The target is a Fur family zinc uptake regulator from Mahella, possibly just one domain of it: MTKQQAIDVLREHNYKLTPQRDIIMDTLLSIDGYATVKYIYERVKGKLPCISPDTVYRNLEILSSIGIVDKSNVGSNMVYEMHRDAHTHIMKCLMCGKVEKLDICPLDYCLNRIKDFQVVEHHIEILGYCNKCADRKEPDR

The starting design is a 76-residue minibinder: GNPKYIDFDYPEFVKEARKELIKYMKENPEEFMKQFKEYMDDDDIKYFMENSSEEYLEEMPEEVRNMILEKFEEVQ

The two are predicted to dock like this:
Amino acid sequence: MTKQQAIDVLREHNYKLTPQRDIIMDTLLSIDGYATVKYIYERVKGKLPCISPDTVYRNLEILSSIGIVDKSNVGSNMVYEMHRDAHTHIMKCLMCGKVEKLDICPLDYCLNRIKDFQVVEHHIEILGYCNKCADRKEPDR
Amino acid sequence: GNPKYIDFDYPEFVKEARKELIKYMKENPEEFMKQFKEYMDDDDIKYFMENSSEEYLEEMPEEVRNMILEKFEEVQ
Repeated sequence: MTKQQAIDVLREHNYKLTPQRDIIMDTLLSIDGYATVKYIYERVKGKLPCISPDTVYRNLEILSSIGIVDKSNVGSNMVYEMHRDAHTHIMKCLMCGKVEKLDICPLDYCLNRIKDFQVVEHHIEILGYCNKCADRKEPDR
Repeated sequence: GNPKYIDFDYPEFVKEARKELIKYMKENPEEFMKQFKEYMDDDDIKYFMENSSEEYLEEMPEEVRNMILEKFEEVQ
């Protein structure tokens, strides 16, 4: 989920973009994967020293309740991350590193025929050269 | 190596974090009060008070405690 999408969801549910929510969402977007409230609080506190861990926890629960944040259990603690779209499909240029999203699912037919298994997500990464880099093809290949 | 979801004792975490916040209030009372007034909305203040024991409030510098109590009265 992008920052703008999260702001739109807040508005749809009649929540303000408060400074605490803004900083919490920025912190979550900077984290790769799930994180505990402790990890998130320590980073948020660096930007807003007056914040209590209870305020961080409450705002994470609010964001989770409206679908901006996903939560799960790891051990005895809750972990949180920004909601990610399922079925992430990307194309990456091996020369310049350009990343583009593929809007279609190449495995759609196969996934629809899977039985006795609930598919939650999958990811496809296509590696190659963008048109600009393909025109400059390296001679040592 | 990223410790993003290492298990921890939540009650002890809150206790230690509150101790650090009290220290910050004592060392930087004007800055704390400025940040609290500028960034805490009505719902944040209500939740802060709901989760603050009388003992915790008494540990705060008097100036900070009085400011928080005044802000809470305003959002009632």

The site spans the target's helical residues P19–R21, V37–K47 and P53–I62, the L48–S52 loop, and a stretch of strand and loop around N77. The binder meets it with an N-terminal loop and three helices. All structures and binding effects described here are computed inferences, not experimental observations.

The first mutant, D41P, replaces an aspartate that lies against target T18, in the loop between binder helices 2 and 3. If the binder undergoes this swap, the complex is predicted to form less readily. Proline still touches T18, but the binder shifts, gaining salt bridges to target R58 while its K4 loses hydrogen bonds to target D32 and T36. The rigid ring may restrict how the loop settles.

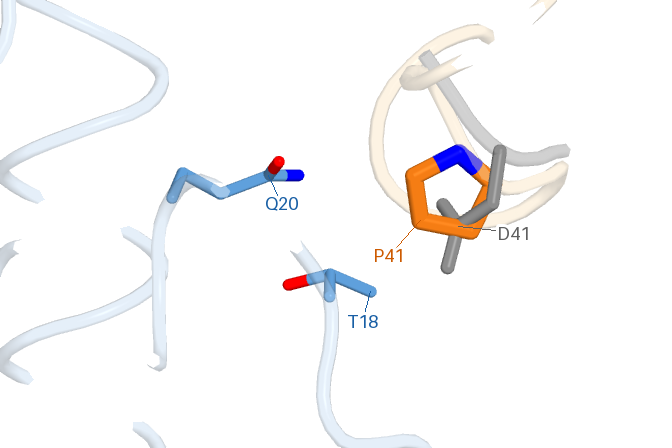
D41P beside target T18 and Q20, with the old side chain in gray, the new one in orange and target residues in blue. These views use one predicted model apiece and draw its polar contacts as dashes; the text goes by what most predictions agree on, which may be fewer bonds.

D7Y replaces an N-terminal loop aspartate that hydrogen-bonds to target S76 and N77. When it is modeled, the complex is destabilized. The tyrosine finds no lasting partner and the binder moves. A short carboxylate probably fits this polar turn in a way that a bulky ring cannot.

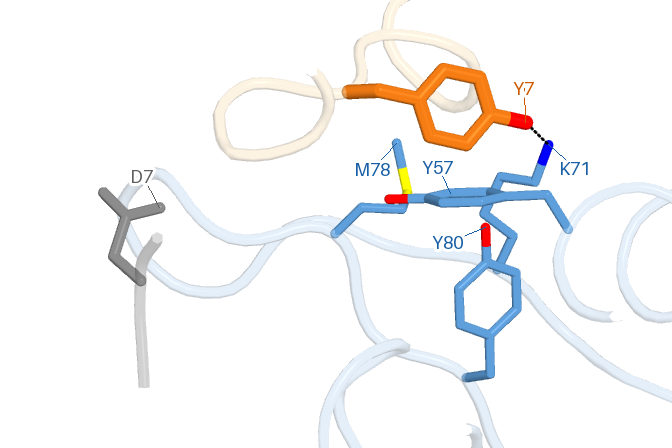
D7Y with target Y57, K71, M78 and Y80, the old binder overlaid on the new pose.

K4I/V14H/L21V changes three contacts. Binder K4 lies along target I31, A35 and Y39 and hydrogen-bonds to D32 and T36, while in helix 1, V14 touches target P53 and L21 touches target C50 and S52. Applied to this binder, the swaps are predicted to be detrimental to binding. No reliable pose emerges, so neither the new contacts nor the responsible swap can be identified.

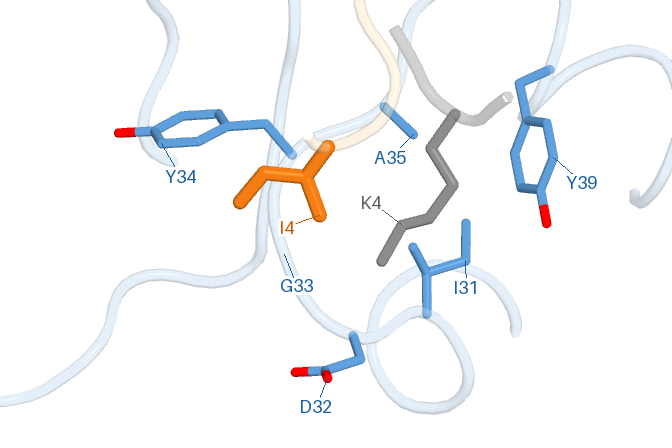
K4I with target I31 through A35 and Y39, the mutant overlaid on the earlier design's pose.

Y10W enlarges a helix 1 ring that rests on target V37. When introduced, it has essentially no effect on predicted binding, and the starting design is kept. Tryptophan retains V37 and also reaches target P53 and Y57. There seems to be room here, but filling it brings no clear benefit.

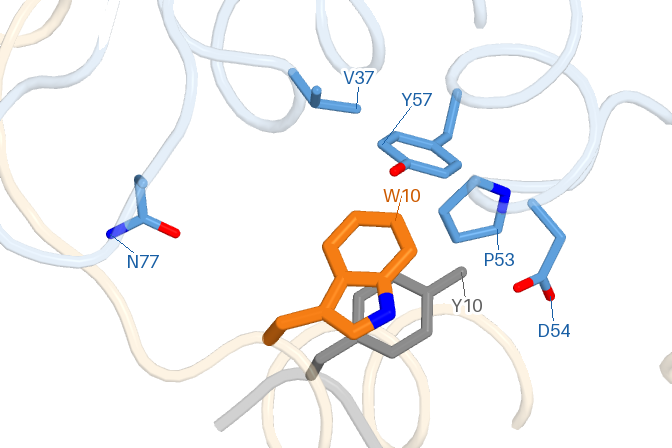
Y10W among target V37, P53, D54, Y57 and N77.

R18K/Y39I alters a helix 1 arginine paired with target D54 and a helix 2 tyrosine lying on target P19 and L48. With these swaps, the complex is expected to form more readily, and this becomes the best design so far. Lysine preserves the salt bridge, isoleucine adds target C50 to the tyrosine's contacts, and binder D44 pairs with target R58. A branched aliphatic side chain may suit this nonpolar patch better than a ring, although neither swap is tested alone.

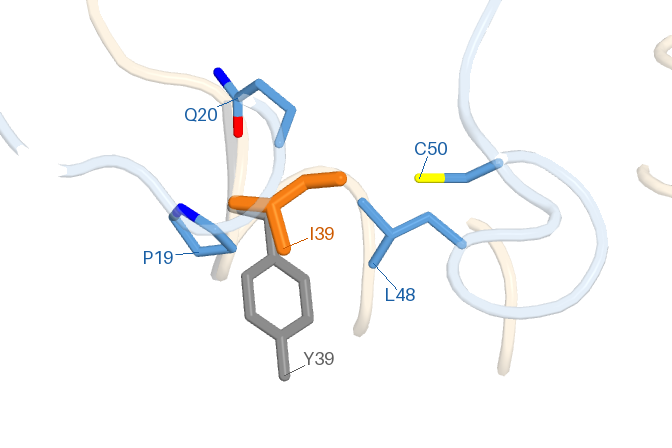
Y39I with target P19, Q20, L48 and C50, the old binder overlaid on the new pose.

A17W places a large ring in helix 1, where alanine sits against target Y41 and P53. In the model, the complex is strongly destabilized relative to the best design so far. Tryptophan adds contact with target S52 and hydrogen bonds to Y41 and the I51 backbone. However, binder K18 loses its salt bridge to target D54, and binder D7 loses bonds to target S76 and N77. The bulk probably prevents the helix from seating closely, at a cost that the local gains cannot repay.

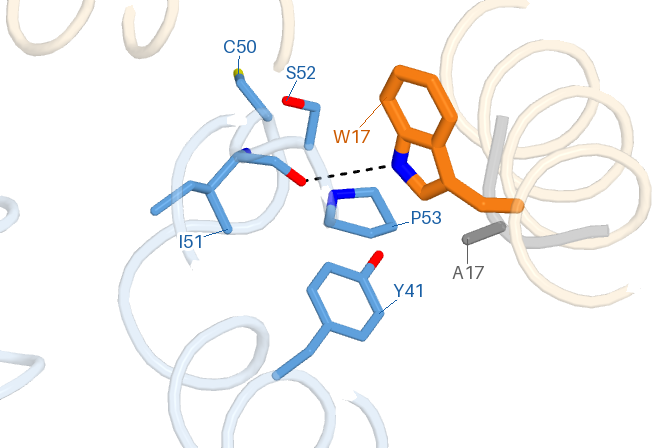
A17W beside target Y41 and C50 through P53.

Y47F removes the hydroxyl from a helix 3 ring that lies against target D54 and R58. The swap is predicted to be neutral for binding and is not carried forward. Phenylalanine makes the same contacts, suggesting that the ring does the work.

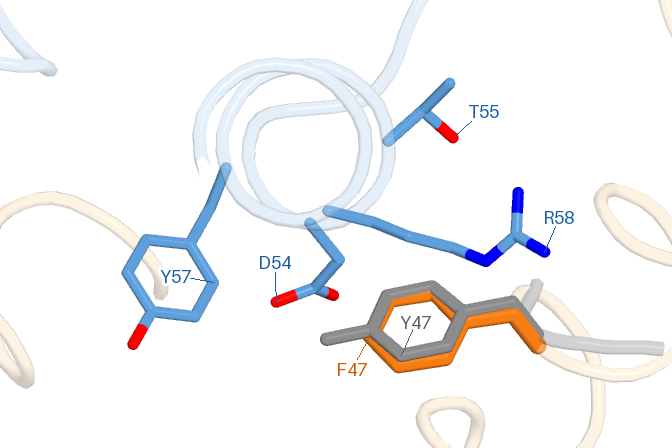
Y47F with target D54, T55, Y57 and R58.

Y5F/F8Y/F13T changes three aromatic residues. Binder Y5 touches target Y34, F8 lies on target T36, K38 and N77 with a backbone hydrogen bond to N77, and F13 rests on target K38, Y41 and P53. Together, the swaps severely impair predicted binding. The binder shifts, positions 5 and 8 lose steady contact, and T13 keeps only K38. Loss of the large ring at 13 is a plausible cause, but it is not isolated.

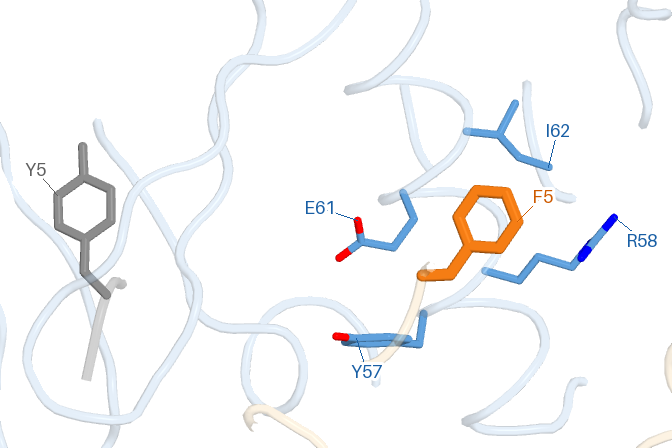
Y5F with target Y57, R58, E61 and I62, the old binder overlaid on the new pose.

N2P changes a residue near the N-terminus that has no steady hold on the target. If the binder takes this swap, the complex is predicted to form more readily, making it the best design so far. Proline has no steady contact either. Elsewhere, binder M40 and D44 gain target T55, while binder K4 lets go of target A35, T36 and Y39. Proline may limit the conformations of the tail, but the contacts offer no direct explanation.

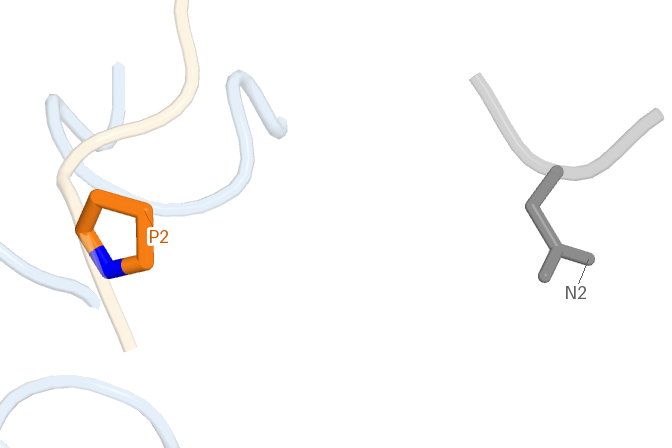
N2P, with the old binder overlaid on the new pose and no target residue near enough to draw.

G1P/D41P/Y47W alters the free N-terminal glycine, an aspartate now paired with target R21, and the ring on target D54 and R58. When these swaps are modeled, the complex is destabilized. P1 stays free, P41 touches target T18 without the salt bridge, and W47 adds target T55 as binder M40 and D44 lose it. D41P is also unfavorable alone, which makes it a likely contributor.

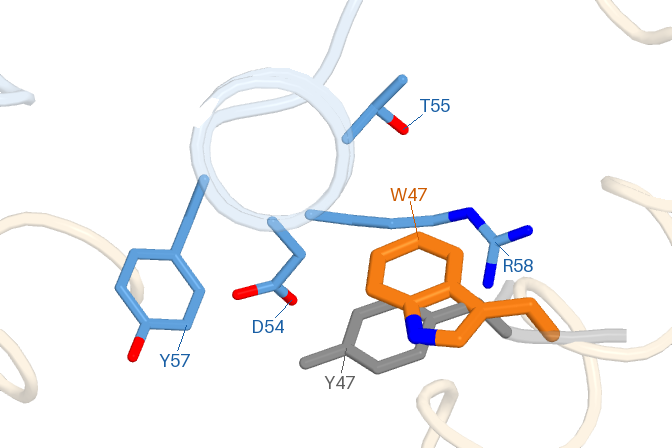
Y47W with target D54, T55, Y57 and R58.

D7E/F8N/A17I lengthens the aspartate bonded to target S76 and N77, removes the ring on target T36, K38 and N77, and enlarges the alanine facing target Y41 and P53. This combination is predicted to be highly detrimental to binding. The mutant has no dependable pose. Crowding at 17 would agree with A17W, though either loop swap could also be responsible.

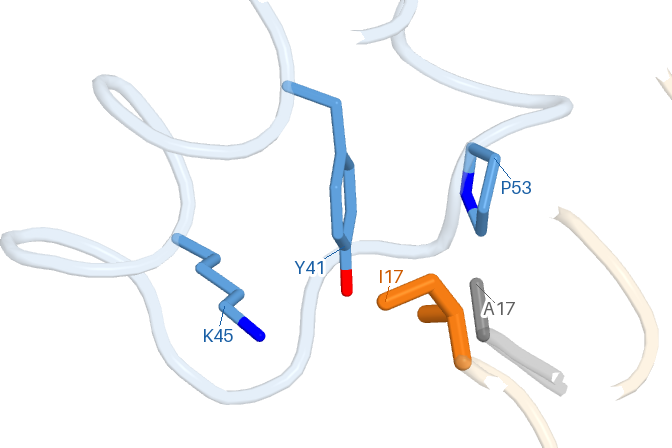
A17I with target Y41, K45 and P53.

I6V/F8K/F36I replaces that same ring at 8, along with binder I6 and F36, which only graze target N77 and C50, respectively. When introduced, the swaps impair predicted binding. The binder shifts, V6 remains peripheral, and I36 settles against C50. K8 merely brushes N77, and binder D7 loses its bond to target S76. Lysine may be a poor substitute because it lacks a flat face and brings positive charge near target K38.

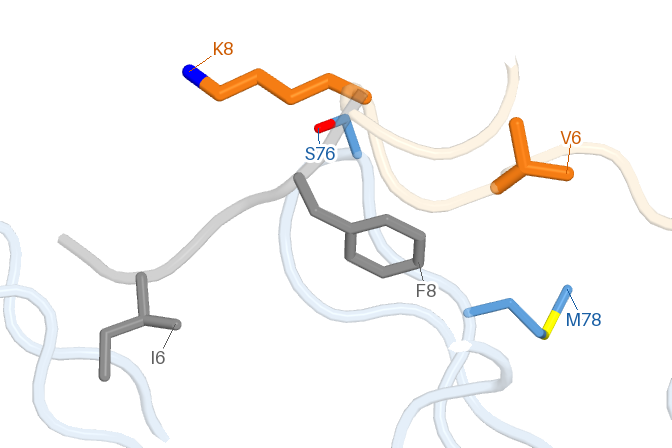
F8K and I6V with target S76 and M78, the old binder overlaid on the new pose.

P3V/F8Y/F36Y replaces a proline with no steady target contact and adds hydroxyls to two rings, F8 on target T36, K38 and N77, and F36 at the edge of target C50. With these swaps, the complex is expected to form more readily, and this becomes the best design so far. Y8 keeps the ring's contacts and hydrogen-bonds to the backbones of target K38 and N77, while V3 and Y36 touch the target only lightly. The added bonding at 8 is an attractive explanation, though not an isolated one. It also suggests that Y5F/F8Y/F13T suffers mainly from its other swaps.

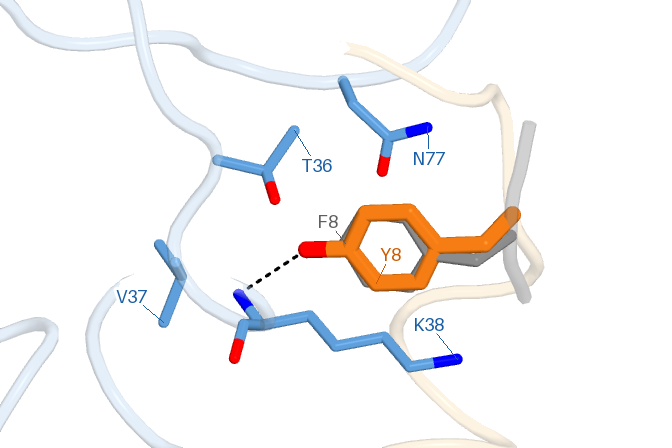
F8Y among target T36, V37, K38 and N77.

G1S adds a small polar side chain where glycine grazes target D32. In the model, the stability of the complex is about unchanged, and the swap is not kept. Serine lies against D32 and hydrogen-bonds to it, but a bond at a flexible, exposed terminus probably gains little over bonding to water.

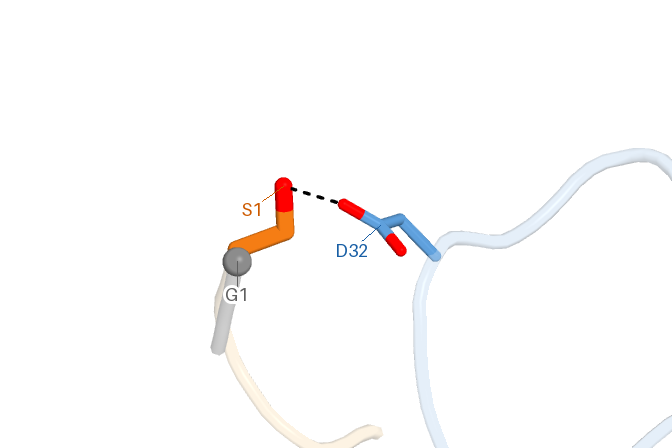
G1S beside target D32.

L21E/D43E puts a charge in place of the leucine on target C50 and S52, and lengthens a helix 3 aspartate paired with target R58. Applied to this binder, the pair is predicted to be very detrimental to binding. E43 keeps the salt bridge, whereas E21 retains S52 but loses C50. The likelier cause is therefore the exchange of a hydrophobic contact for a carboxylate that is costly to remove from water.

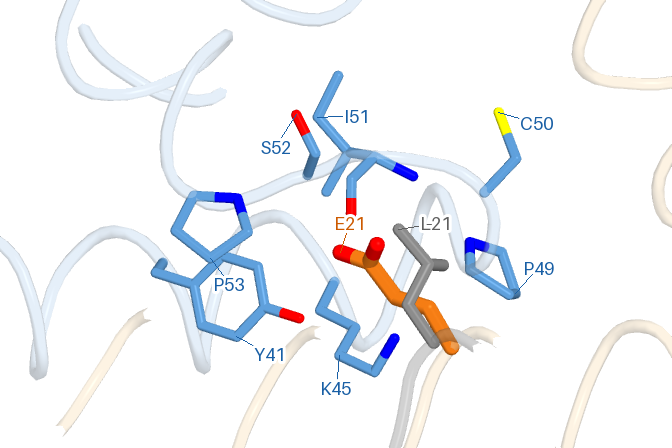
L21E with target Y41, K45 and P49 through P53.

G1N/Y8P/D43E changes the glycine near target D32, the tyrosine bonded to target K38 and N77, and the aspartate paired with target R58. When introduced, these swaps greatly weaken predicted binding. The binder shifts, N1 has no steady partner, P8 only skims target S76, and E43 loses the salt bridge. Proline has neither an aromatic ring nor a backbone NH, so it probably undoes the loop's attachment. D43E appears in two strongly unfavorable mutants and may contribute too.

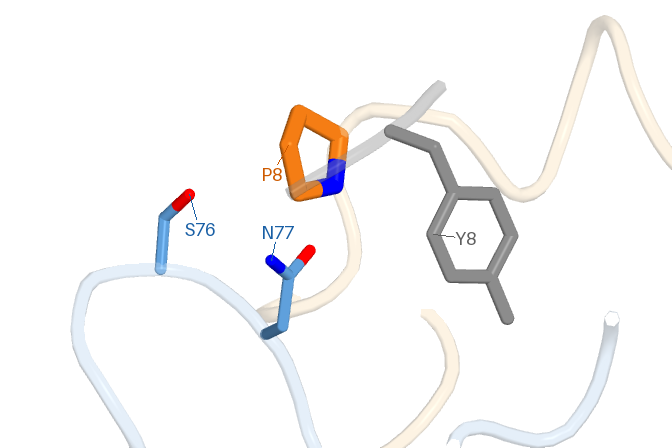
Y8P with target S76 and N77, the old binder overlaid on the new pose.

The best design overall carries N2P/P3V/F8Y/R18K/F36Y/Y39I. It is predicted to bind far better than the starting design, with a confidently modeled interface: GPVKYIDYDYPEFVKEAKKELIKYMKENPEEFMKQYKEIMDDDDIKYFMENSSEEYLEEMPEEVRNMILEKFEEVQ

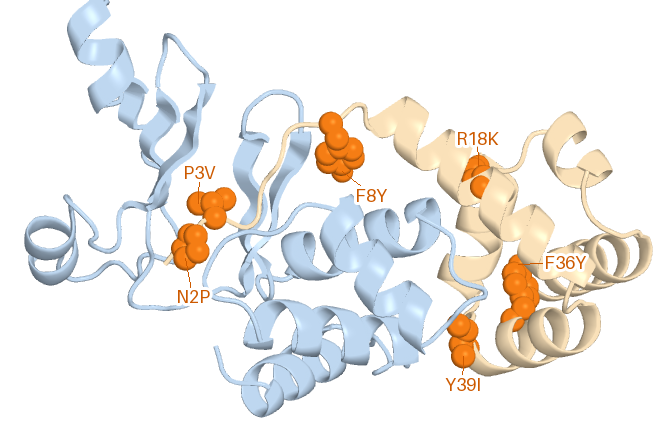
The whole final complex, with the target in pale blue, the binder in pale orange and side chains that differ from the start as orange spheres.

For this target, the predictions favor an N-terminal loop held by aspartate at binder position 7 and an aromatic ring at 8, with tyrosine in the best design, against target T36, K38, S76 and N77. In helix 1, they favor a small alanine at 17 and, on evidence from combined swaps, phenylalanine at 13, both facing target Y41 and P53. Leucine at 21 and isoleucine at 39 cover the nonpolar patch around target C50. Binder K18, D41 and D43 supply charges opposite target D54, R21 and R58, and either tyrosine or phenylalanine serves at 47. Proline is favored at 2, although the reason is uncertain.

The predictions disfavor bulk at 7 or 17, proline at 41 and, less certainly, a charge at 21 or loss of the ring at 8 or 13. Extra contacts at 1 and 10 bring no clear gain, so a swap is best judged by how it leaves the whole interface seated.